The target was a polyketide cyclase, with this sequence: MLNRRSLITNSTAAAFGALAMTAVASGTAEATPYPLGGHQPLPDPAVTPVPNPPYPKNLTATERRHLQTFDDLDFQIFSNAEWSRLGESHARTIRVHWPDGHYTDGIDKHLDDLKAMFVWAPDTHIHSHPFRIAKNELTAVTGVMQGTFSRPMPDGKGGFIQPTGKKYSISMCTVGIWNRQGTMDEEFLFWDNLTFNQQLGLA

The starting binder had this sequence: MRKDFFEKQFKLFEEFIEKLKKEGKSERDIDKAAVVYILYQLYKQQAKEGDSDGFVIDVISFVSLLFEFLDKFDKK

Backbone model:
């Protein structure tokens, strides 16, 4: 998975690029808190660690429950490989969108993909969610995923890439669409694949 | 290009939302559609321009701005 051509990112994306609501930001905010082009970003938590902040103020009970469920997913279930608990955050039919833009359907496939990461990086973990926001059935949460490329990684061709022993620390963002049962129906994963591959010693 | 690109998308985004409202979609369905639309644009941007410093911060920033826009549009 990680070594497929999707990690290099192909050019099949439509011309719609990362389009944002700049008219609202330009018309309603004297200064956007985030960079538009030129990249004057907030510090990257994967480089400059920050503590887990308090939850946003004025959350509904449902919004708070979604963020709490997502914290438990990352901090406990994922980080401790408690795979029998994955259904507490994921619907059976969950669609997961990966950073290269492909998606998978079904919790069983998602579980297989997560387990595959622990084959070559068994110490993979997420203990930090530096930015958390929610609106009704929607959440967006950043995280810092860390681990070590310490075991052979399948190359997708019947062979293996030998471990580099390199540690990685990568920022990610997860956007979730939640259902009435308190699980995600759809999950969108974002991280910088080039940086990830460079940290792993693969690029 | 990024600044001009973002400004153009705001106008298209407002038209998209107004179209969904005319079709009778609920505020929650409109919110989900709007978020999904912007996330697909972010995936396409990443695929087209490659990786960049601060991409994850850009993602959370755009979603945050989108939530603020939707709050105002929904007249919350």
């Amino acid at each position: 998975m990680l070594n497929r051509r999707s990690l290099i990112t192909n050019s099949t994306a439509a011309a719609f690029g990362a389009l944002a609501m700049t008219a609202v930001a330009s018309g309603t905010a004297e200064a956007t808190p985030y960079p538009l082009g030129g990249h004057q970003p907030l510090p990257d938590p994967a480089v400059t660690p920050v503590p887990n902040p308090p939850y946003p103020k004025n959350l509904t009970a449902t919004e708070r429950r979604h963020l709490q469920t997502f914290d438990d997913l990352d901090f406990q279930i994922f980080s401790n490989a408690e795979w029998s608990r994955l259904g507490e955050s994921h619907a059976r039919t969950i669609r997961v969108h990966w950073p290269d833009g492909h998606y998978t359907d079904g919790i069983d496939k998602h579980l297989d993909d997560l387990k595959a990461m622990f084959v070559w990086a068994p110490d993979t973990h997420i203990h930090s969610h530096p930015f958390r926001i929610a609106k009704n059935e929607l959440t967006a949460v950043t995280g810092v995923m860390q681990g070590t490329f310490s075991r052979p990684m399948p190359d997708g061709k019947g062979g293996f890439i030998q471990p580099t022993g390199k540690k990685y620390s990568i920022s990610m963002c997860t956007v979730g669409i939640w259902n009435r049962q308190g699980t995600m129906d759809e999950e969108f994963l974002f991280w910088d694949n080039l940086t990830f591959n460079q940290q792993l010693g693969l690029a | 290009m990024r600044k001009d690109f973002f400004e153009k998308q705001f106008k298209l985004f407002e038209e998209f939302i107004e179209k969904l409202k005319k079709e009778g979609k609920s505020e929650r369905d409109i919110d989900k559609a709007a978020v999904v639309y912007i996330l697909y644009q972010l995936y396409k941007q990443q695929a087209k321009e490659g990786d960049s410093d601060g991409f994850v911060i850009d993602v959370i920033s755009f979603v945050s701005l989108l939530f603020e826009f939707l709050d105002k549009f929904d007249k919350k």

All structures and effects described here came from computational prediction, and none was measured.

The first design, F6Y+D53H, ranked level with the starting binder, which remained the parent. Binder Phe6, in helix 1, had only grazed target Leu36, and tyrosine found no lasting partner. In a binder loop, the swap at 53 traded a faint contact with target His39 for one with Asp192. Neither position seemed to contribute much.

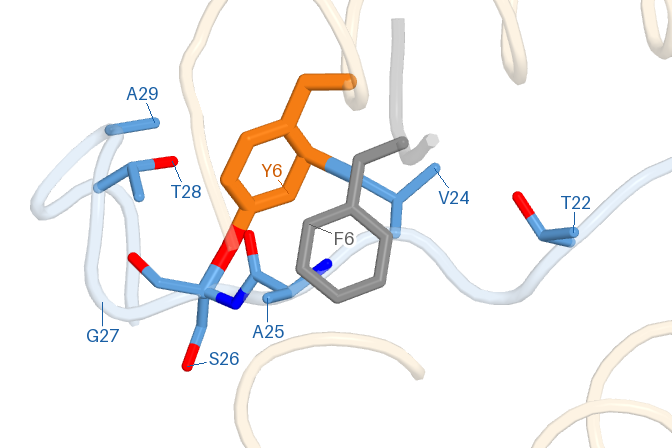
F6Y near target Thr22 and Val24 through Ala29, with the old side chain gray, the new one orange and target residues blue. Here and below, any dashes link polar atoms that lie close in one sampled model; the text goes by what most predictions agree on, which may be fewer bonds.

Y43T+I57V came out far behind in the prediction. Binder Tyr43, in helix 2, had hydrogen-bonded to the backbone of target His97 and Leu189 while resting against His97, Trp98, Pro99, Gly101 and Phe190. The much shorter threonine hardly reached Phe190. In helix 3, valine lost the contact Ile57 had made with target Tyr34. Removing the tyrosine at 43 was probably the larger cost, although the swaps were not tested separately.

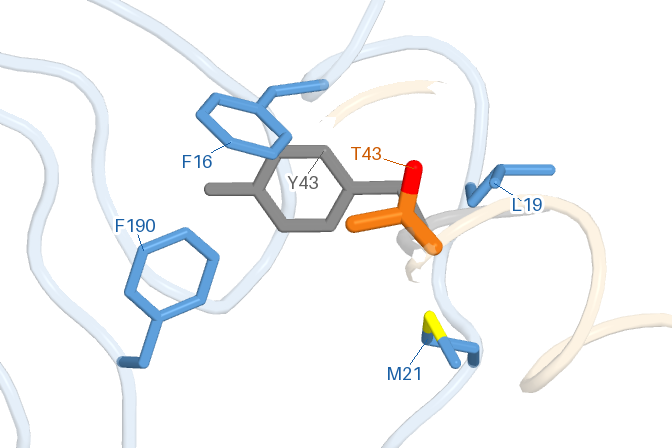
Y43T with target Phe16, Leu19, Met21 and Phe190, the old binder overlaid on the new pose.

With L39A+F55Y, predicted affinity was higher. Binder Leu39, in helix 2, had touched target Val175, Phe188 and Phe190, whereas alanine kept only Phe188. In helix 3, Tyr55 retained the contact with target Phe190 and added Trp191. The binder also moved, and its Arg28 gained a hydrogen bond to the backbone of target Trp178 and a salt bridge with Asp185. A smaller residue at 39 may have let the helix settle differently, but either swap could have supplied the gain. This design became the parent.

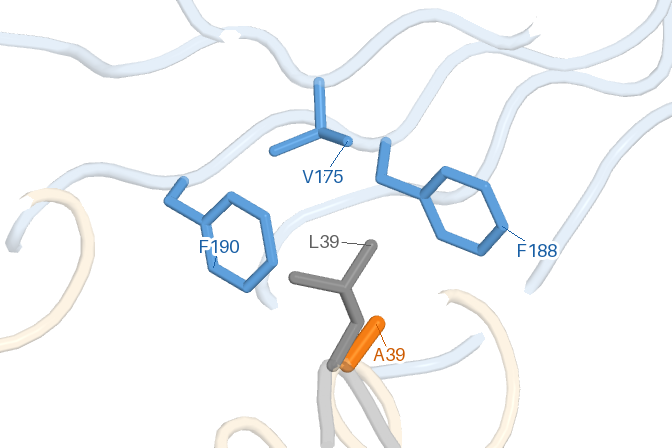
L39A beside target Val175, Phe188 and Phe190.

D31S+Y55F ranked worse than the new parent. Binder Asp31, in helix 2, had formed a salt bridge with target Lys135 and lain against Leu138 and the similarly charged Glu137. Serine replaced all this with a hydrogen bond to Glu137. The restored binder Phe55 still reached target Phe190 and Trp191, so those contacts did not require the hydroxyl. The visible losses were at 31, though that did not establish the cause.

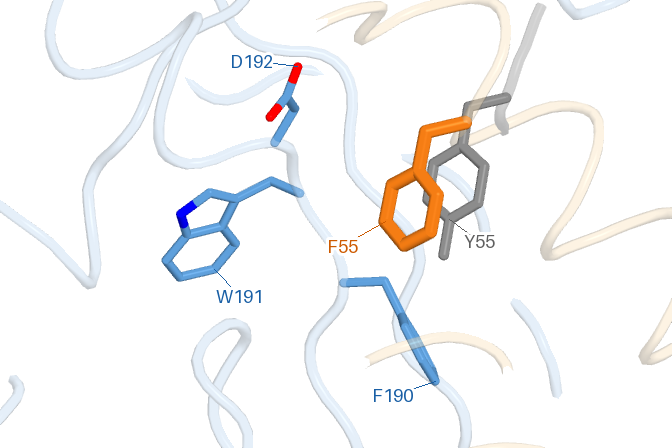
Y55F next to target Phe190, Trp191 and Asp192.

Y40V+D51E left predicted affinity essentially unchanged. Binder Tyr40, in helix 2, had hydrogen-bonded to target His97 and the backbone of Gly101, and valine made no stable contact. In the loop, binder Asp51 had skimmed target Asp192 and Thr195, and glutamate put its negative charge near Asp192. Both swaps looked costly, so the contacts did not explain the tie. The parent was retained.

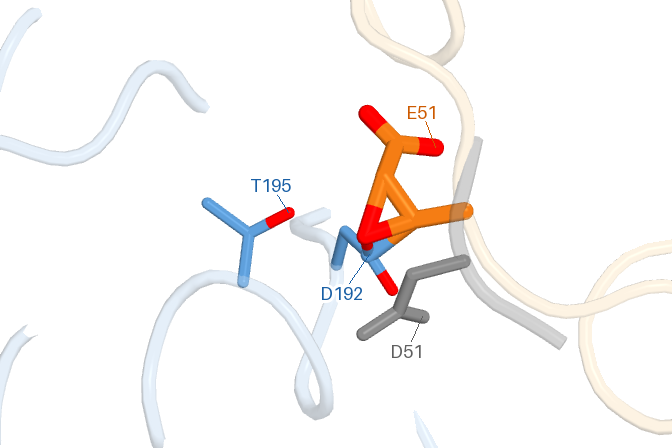
D51E with target Asp192 and Thr195, the old binder overlaid on the new pose.

Lengthening two acidic side chains in helix 3, D71E+D74E, was computed to be neutral and was not kept. Binder Glu74 preserved the salt bridge to target Lys135, while position 71 exchanged a marginal contact with that lysine for a hydrogen bond to target His39. Side-chain length apparently mattered little here when the charge stayed the same.

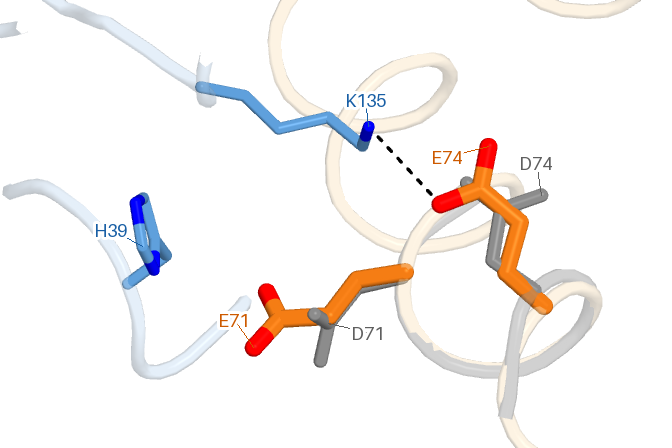
D71E+D74E with target His39 and Lys135, the old binder overlaid on the new pose.

For Y43L+Y55F, predicted affinity was lower. Leucine at binder position 43 still met target Phe190, but it lost the tyrosine's backbone hydrogen bonds and its packing around target His97, Trp98, Pro99 and Gly101. Binder Phe55 kept the same partners as Tyr55. This suggested that hydrophobicity alone was insufficient at 43, although the swap at 55 may have shared the blame.

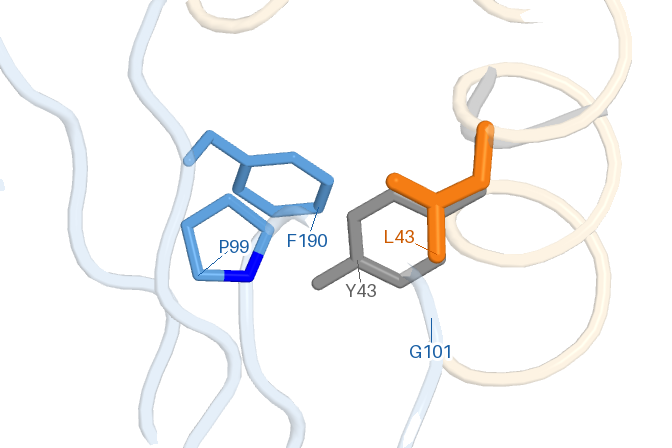
Y43L with target Pro99, Gly101 and Phe190, the old binder overlaid on the new pose.

V35W+V59R was computed to be strongly unfavorable, and the binder could no longer be placed reliably. In the parent, Val35 of helix 2 had nestled against target Leu138, Ile177 and Phe188, and Val59 of helix 3 against target Cys173 and Phe190. Tryptophan was plausibly too bulky for the first site, while arginine would have brought a charge into the nonpolar second one. Either might have disrupted the interface.

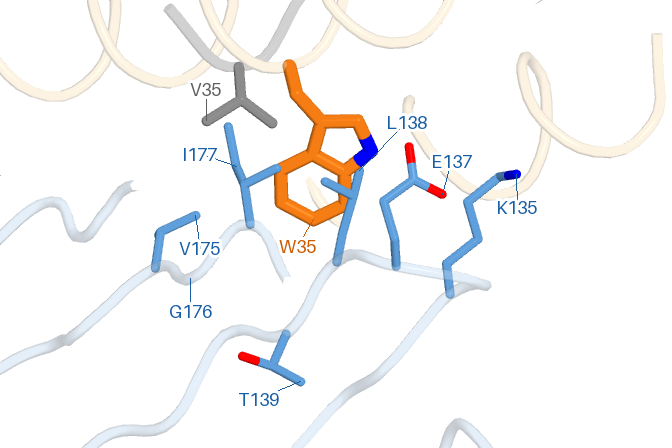
V35W overlaid on the parent's pose, among target residues including Leu138, Val175 and Ile177.

The design Y40M+Y43F came out about even, leaving the parent in place. Binder Met40 gave up the tyrosine's hydrogen bonds but leaned on target His97 and Phe188. Binder Phe43 could not bond to the target backbone, yet its ring stayed against His97, Trp98, Pro99 and Phe190 and also met Phe188. Set beside threonine and leucine, this pointed to the value of an aromatic ring at 43, though Met40 may have offset a cost of losing the hydroxyl.

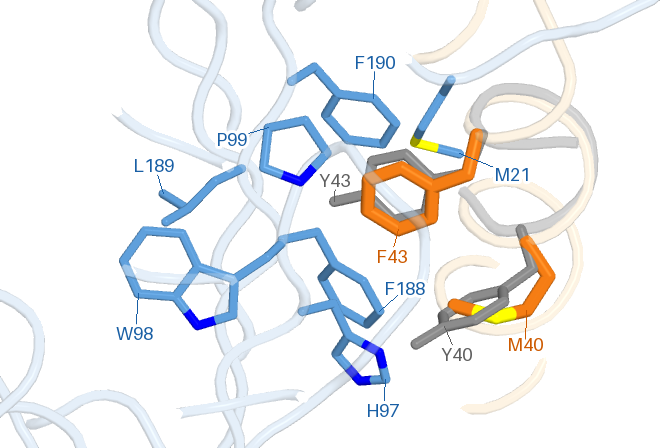
Y40M+Y43F with target His97, Trp98, Pro99, Phe188 and Phe190, the old binder overlaid on the new pose.

D31G+D51N made no appreciable difference to the ranking and was set aside. Glycine at binder position 31 lost the salt bridge to target Lys135, while binder Asn51 gained a hydrogen bond to target Asp192, and binder Asp71 paired with Lys135. Perhaps the gains balanced the losses, or the Asp31 bridge was dispensable.

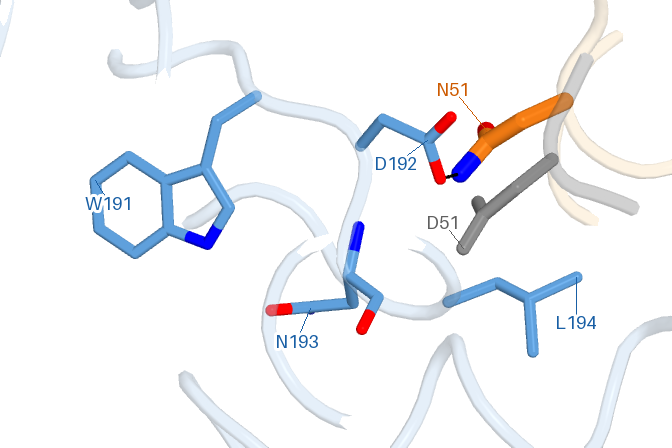
D51N with target Trp191 through Leu194, the old binder overlaid on the new pose.

D31S+L70M fell behind the parent in the prediction. Binder Ser31 again traded the bridge to target Lys135 for a hydrogen bond to Glu137. In helix 3, Met70 kept the leucine's contact with target Lys135 and added Leu138, but nearby binder Phe67 drew away from target Thr139 and Ala140. Both serine designs had ranked worse while the glycine design had not, so the missing salt bridge alone was an incomplete explanation.

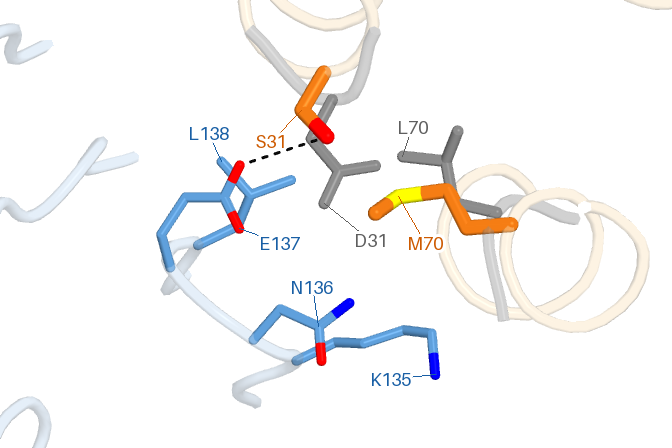
D31S+L70M around target Lys135, Asn136, Glu137 and Leu138.

K32N+I60R ranked far worse, and the prediction gave no trustworthy arrangement of the two chains. Binder Lys32, in helix 2, had lain along target Ile177 and formed a salt bridge with Glu186, which a neutral asparagine could not reproduce. Binder Ile60, in helix 3, had fitted against target Ile133, Ala140 and Thr142. That largely nonpolar stretch of strands offered little to stabilize a long, charged arginine. This seemed the likelier problem, but neither swap was tried alone.

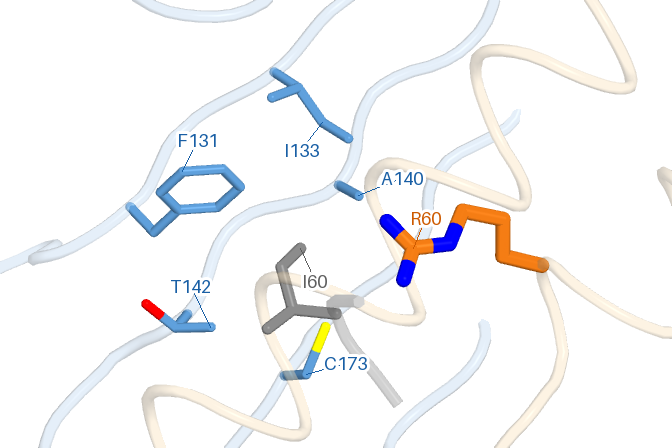
I60R overlaid on the parent's pose, among target Phe131, Ile133, Ala140, Thr142 and Cys173.

For A39W+Y43M, the computed effect was unfavorable. Where binder Ala39 had touched only target Phe188, tryptophan also reached His97, Gly101 and Phe190. However, binder Met43 kept only target Gly101 from the tyrosine's partners, and binder Tyr40 lost its hydrogen bonds. A large ring one helical turn away apparently could not stand in for the ring at 43, and it may have crowded its neighbors.

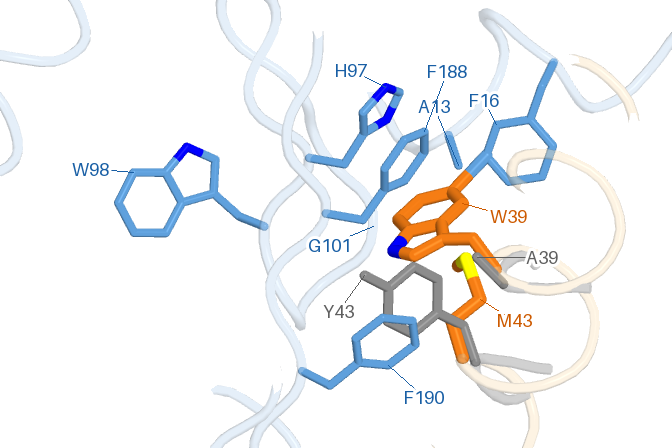
A39W+Y43M with target His97, Trp98, Gly101, Phe188 and Phe190, the old binder overlaid on the new pose.

Two swaps in helix 1, F10Y+E14K, came out ahead in the prediction. Neither binder position touched the target consistently, before or after. The binder shifted, bringing its Val35 against target Val175 and its Asp71 against target Lys135, while its Val63 and Phe67 parted from target Ala140 and Ala134, respectively. These contacts offered no clear explanation. The added hydroxyl or the reversed charge may have acted indirectly, by altering how the binder's helices sat together. Both swaps were carried forward in the new parent.

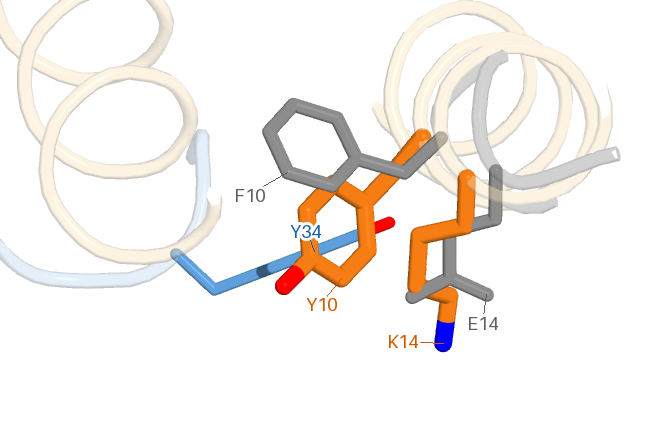
F10Y+E14K with target Tyr34, the old binder overlaid on the new pose.

Y43F+A47S had lower predicted affinity than this parent. Binder Phe43 preserved the tyrosine's packing but lost its hydrogen bonds to the backbone of target His97 and Leu189. Further along helix 2, Ala47 had only brushed target Arg5, and serine formed a hydrogen bond to target Asp192. Elsewhere, binder Glu27 lost its polar links to target Lys135 and Asn136. Phenylalanine at 43 had now tied with one companion swap and fallen behind with another, so the hydroxyl may have helped, but its contribution remained uncertain.

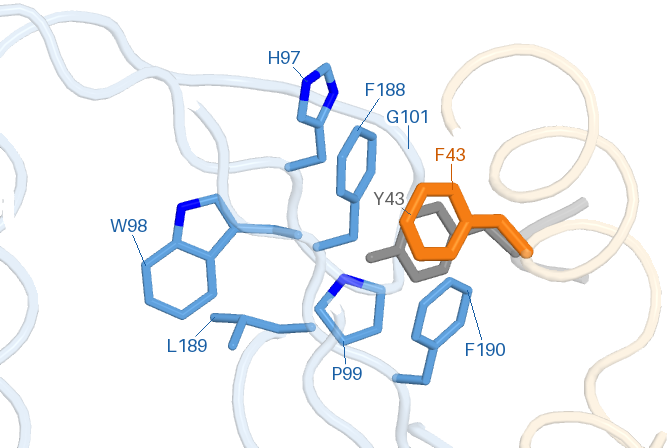
Y43F among target His97, Trp98, Pro99, Gly101 and Phe188 through Phe190.

A47I+I57M ranked on a par with the parent and was not adopted. Binder Ile47 rested against target Asp100 in place of the alanine's faint contact with Arg5. Binder Ile57, in helix 3, had no regular partner in the parent, whereas the longer, flexible methionine reached target Leu42, Pro43, Asp44, Pro45 and Phe131. The added packing brought no computed benefit, showing that touching more of the target did not by itself improve a design.

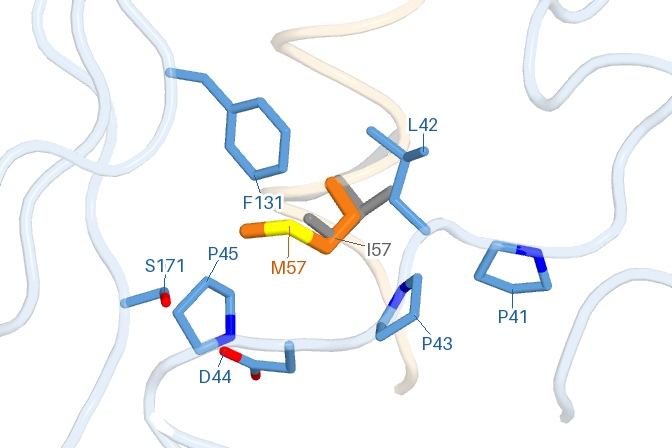
I57M beside target Pro41 through Pro45, Phe131 and Ser171.

The best design overall carried F10Y+E14K+L39A+F55Y. It ranked better than the starting binder, and its interface was predicted with confidence. Its sequence was: MRKDFFEKQYKLFKEFIEKLKKEGKSERDIDKAAVVYIAYQLYKQQAKEGDSDGYVIDVISFVSLLFEFLDKFDKK

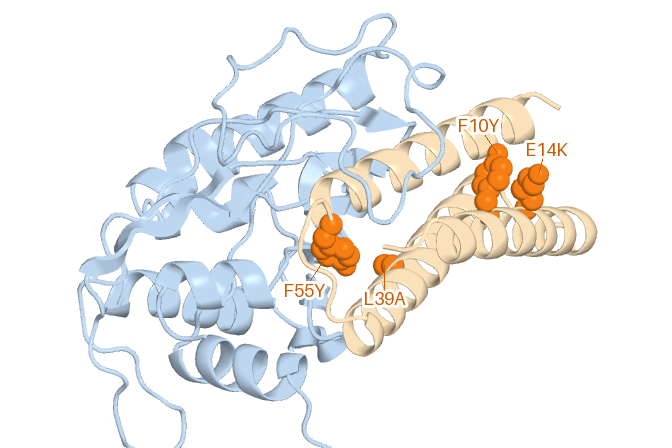
The whole final complex, with the target pale blue, the binder pale orange and the side chains changed by F10Y+E14K+L39A+F55Y as orange spheres.

Taken together, the predictions favored a binder whose helices 2 and 3 laid nonpolar side chains across the target's strands. Binder Val35, Val59 and Ile60 formed the middle of this surface, facing target Ile133, Leu138, Ala140, Cys173, Ile177, Phe188 and Phe190, with binder Val56, Val63 and Phe67 extending it. Binder position 43 did best with an aromatic ring, most safely tyrosine, which both packed against target His97 through Pro99 and hydrogen-bonded to the backbone. A small residue at binder position 39 with tyrosine at 55 was favored as a pair, as were Tyr10 and Lys14, which made no lasting contact with the target.

Around that core, binder Glu27, Asp31 and Asp74 paired with target Lys135, and binder Arg28 with target Asp185. Binder positions 40, 51, 71 and 74 accepted the swaps tried there with little net change. Because swaps always came in pairs, the cautions were inferences: the predictions weighed against arginine at binder position 59 or 60, tryptophan at 35 or 39, serine at 31 and, most consistently, a nonaromatic side chain at 43.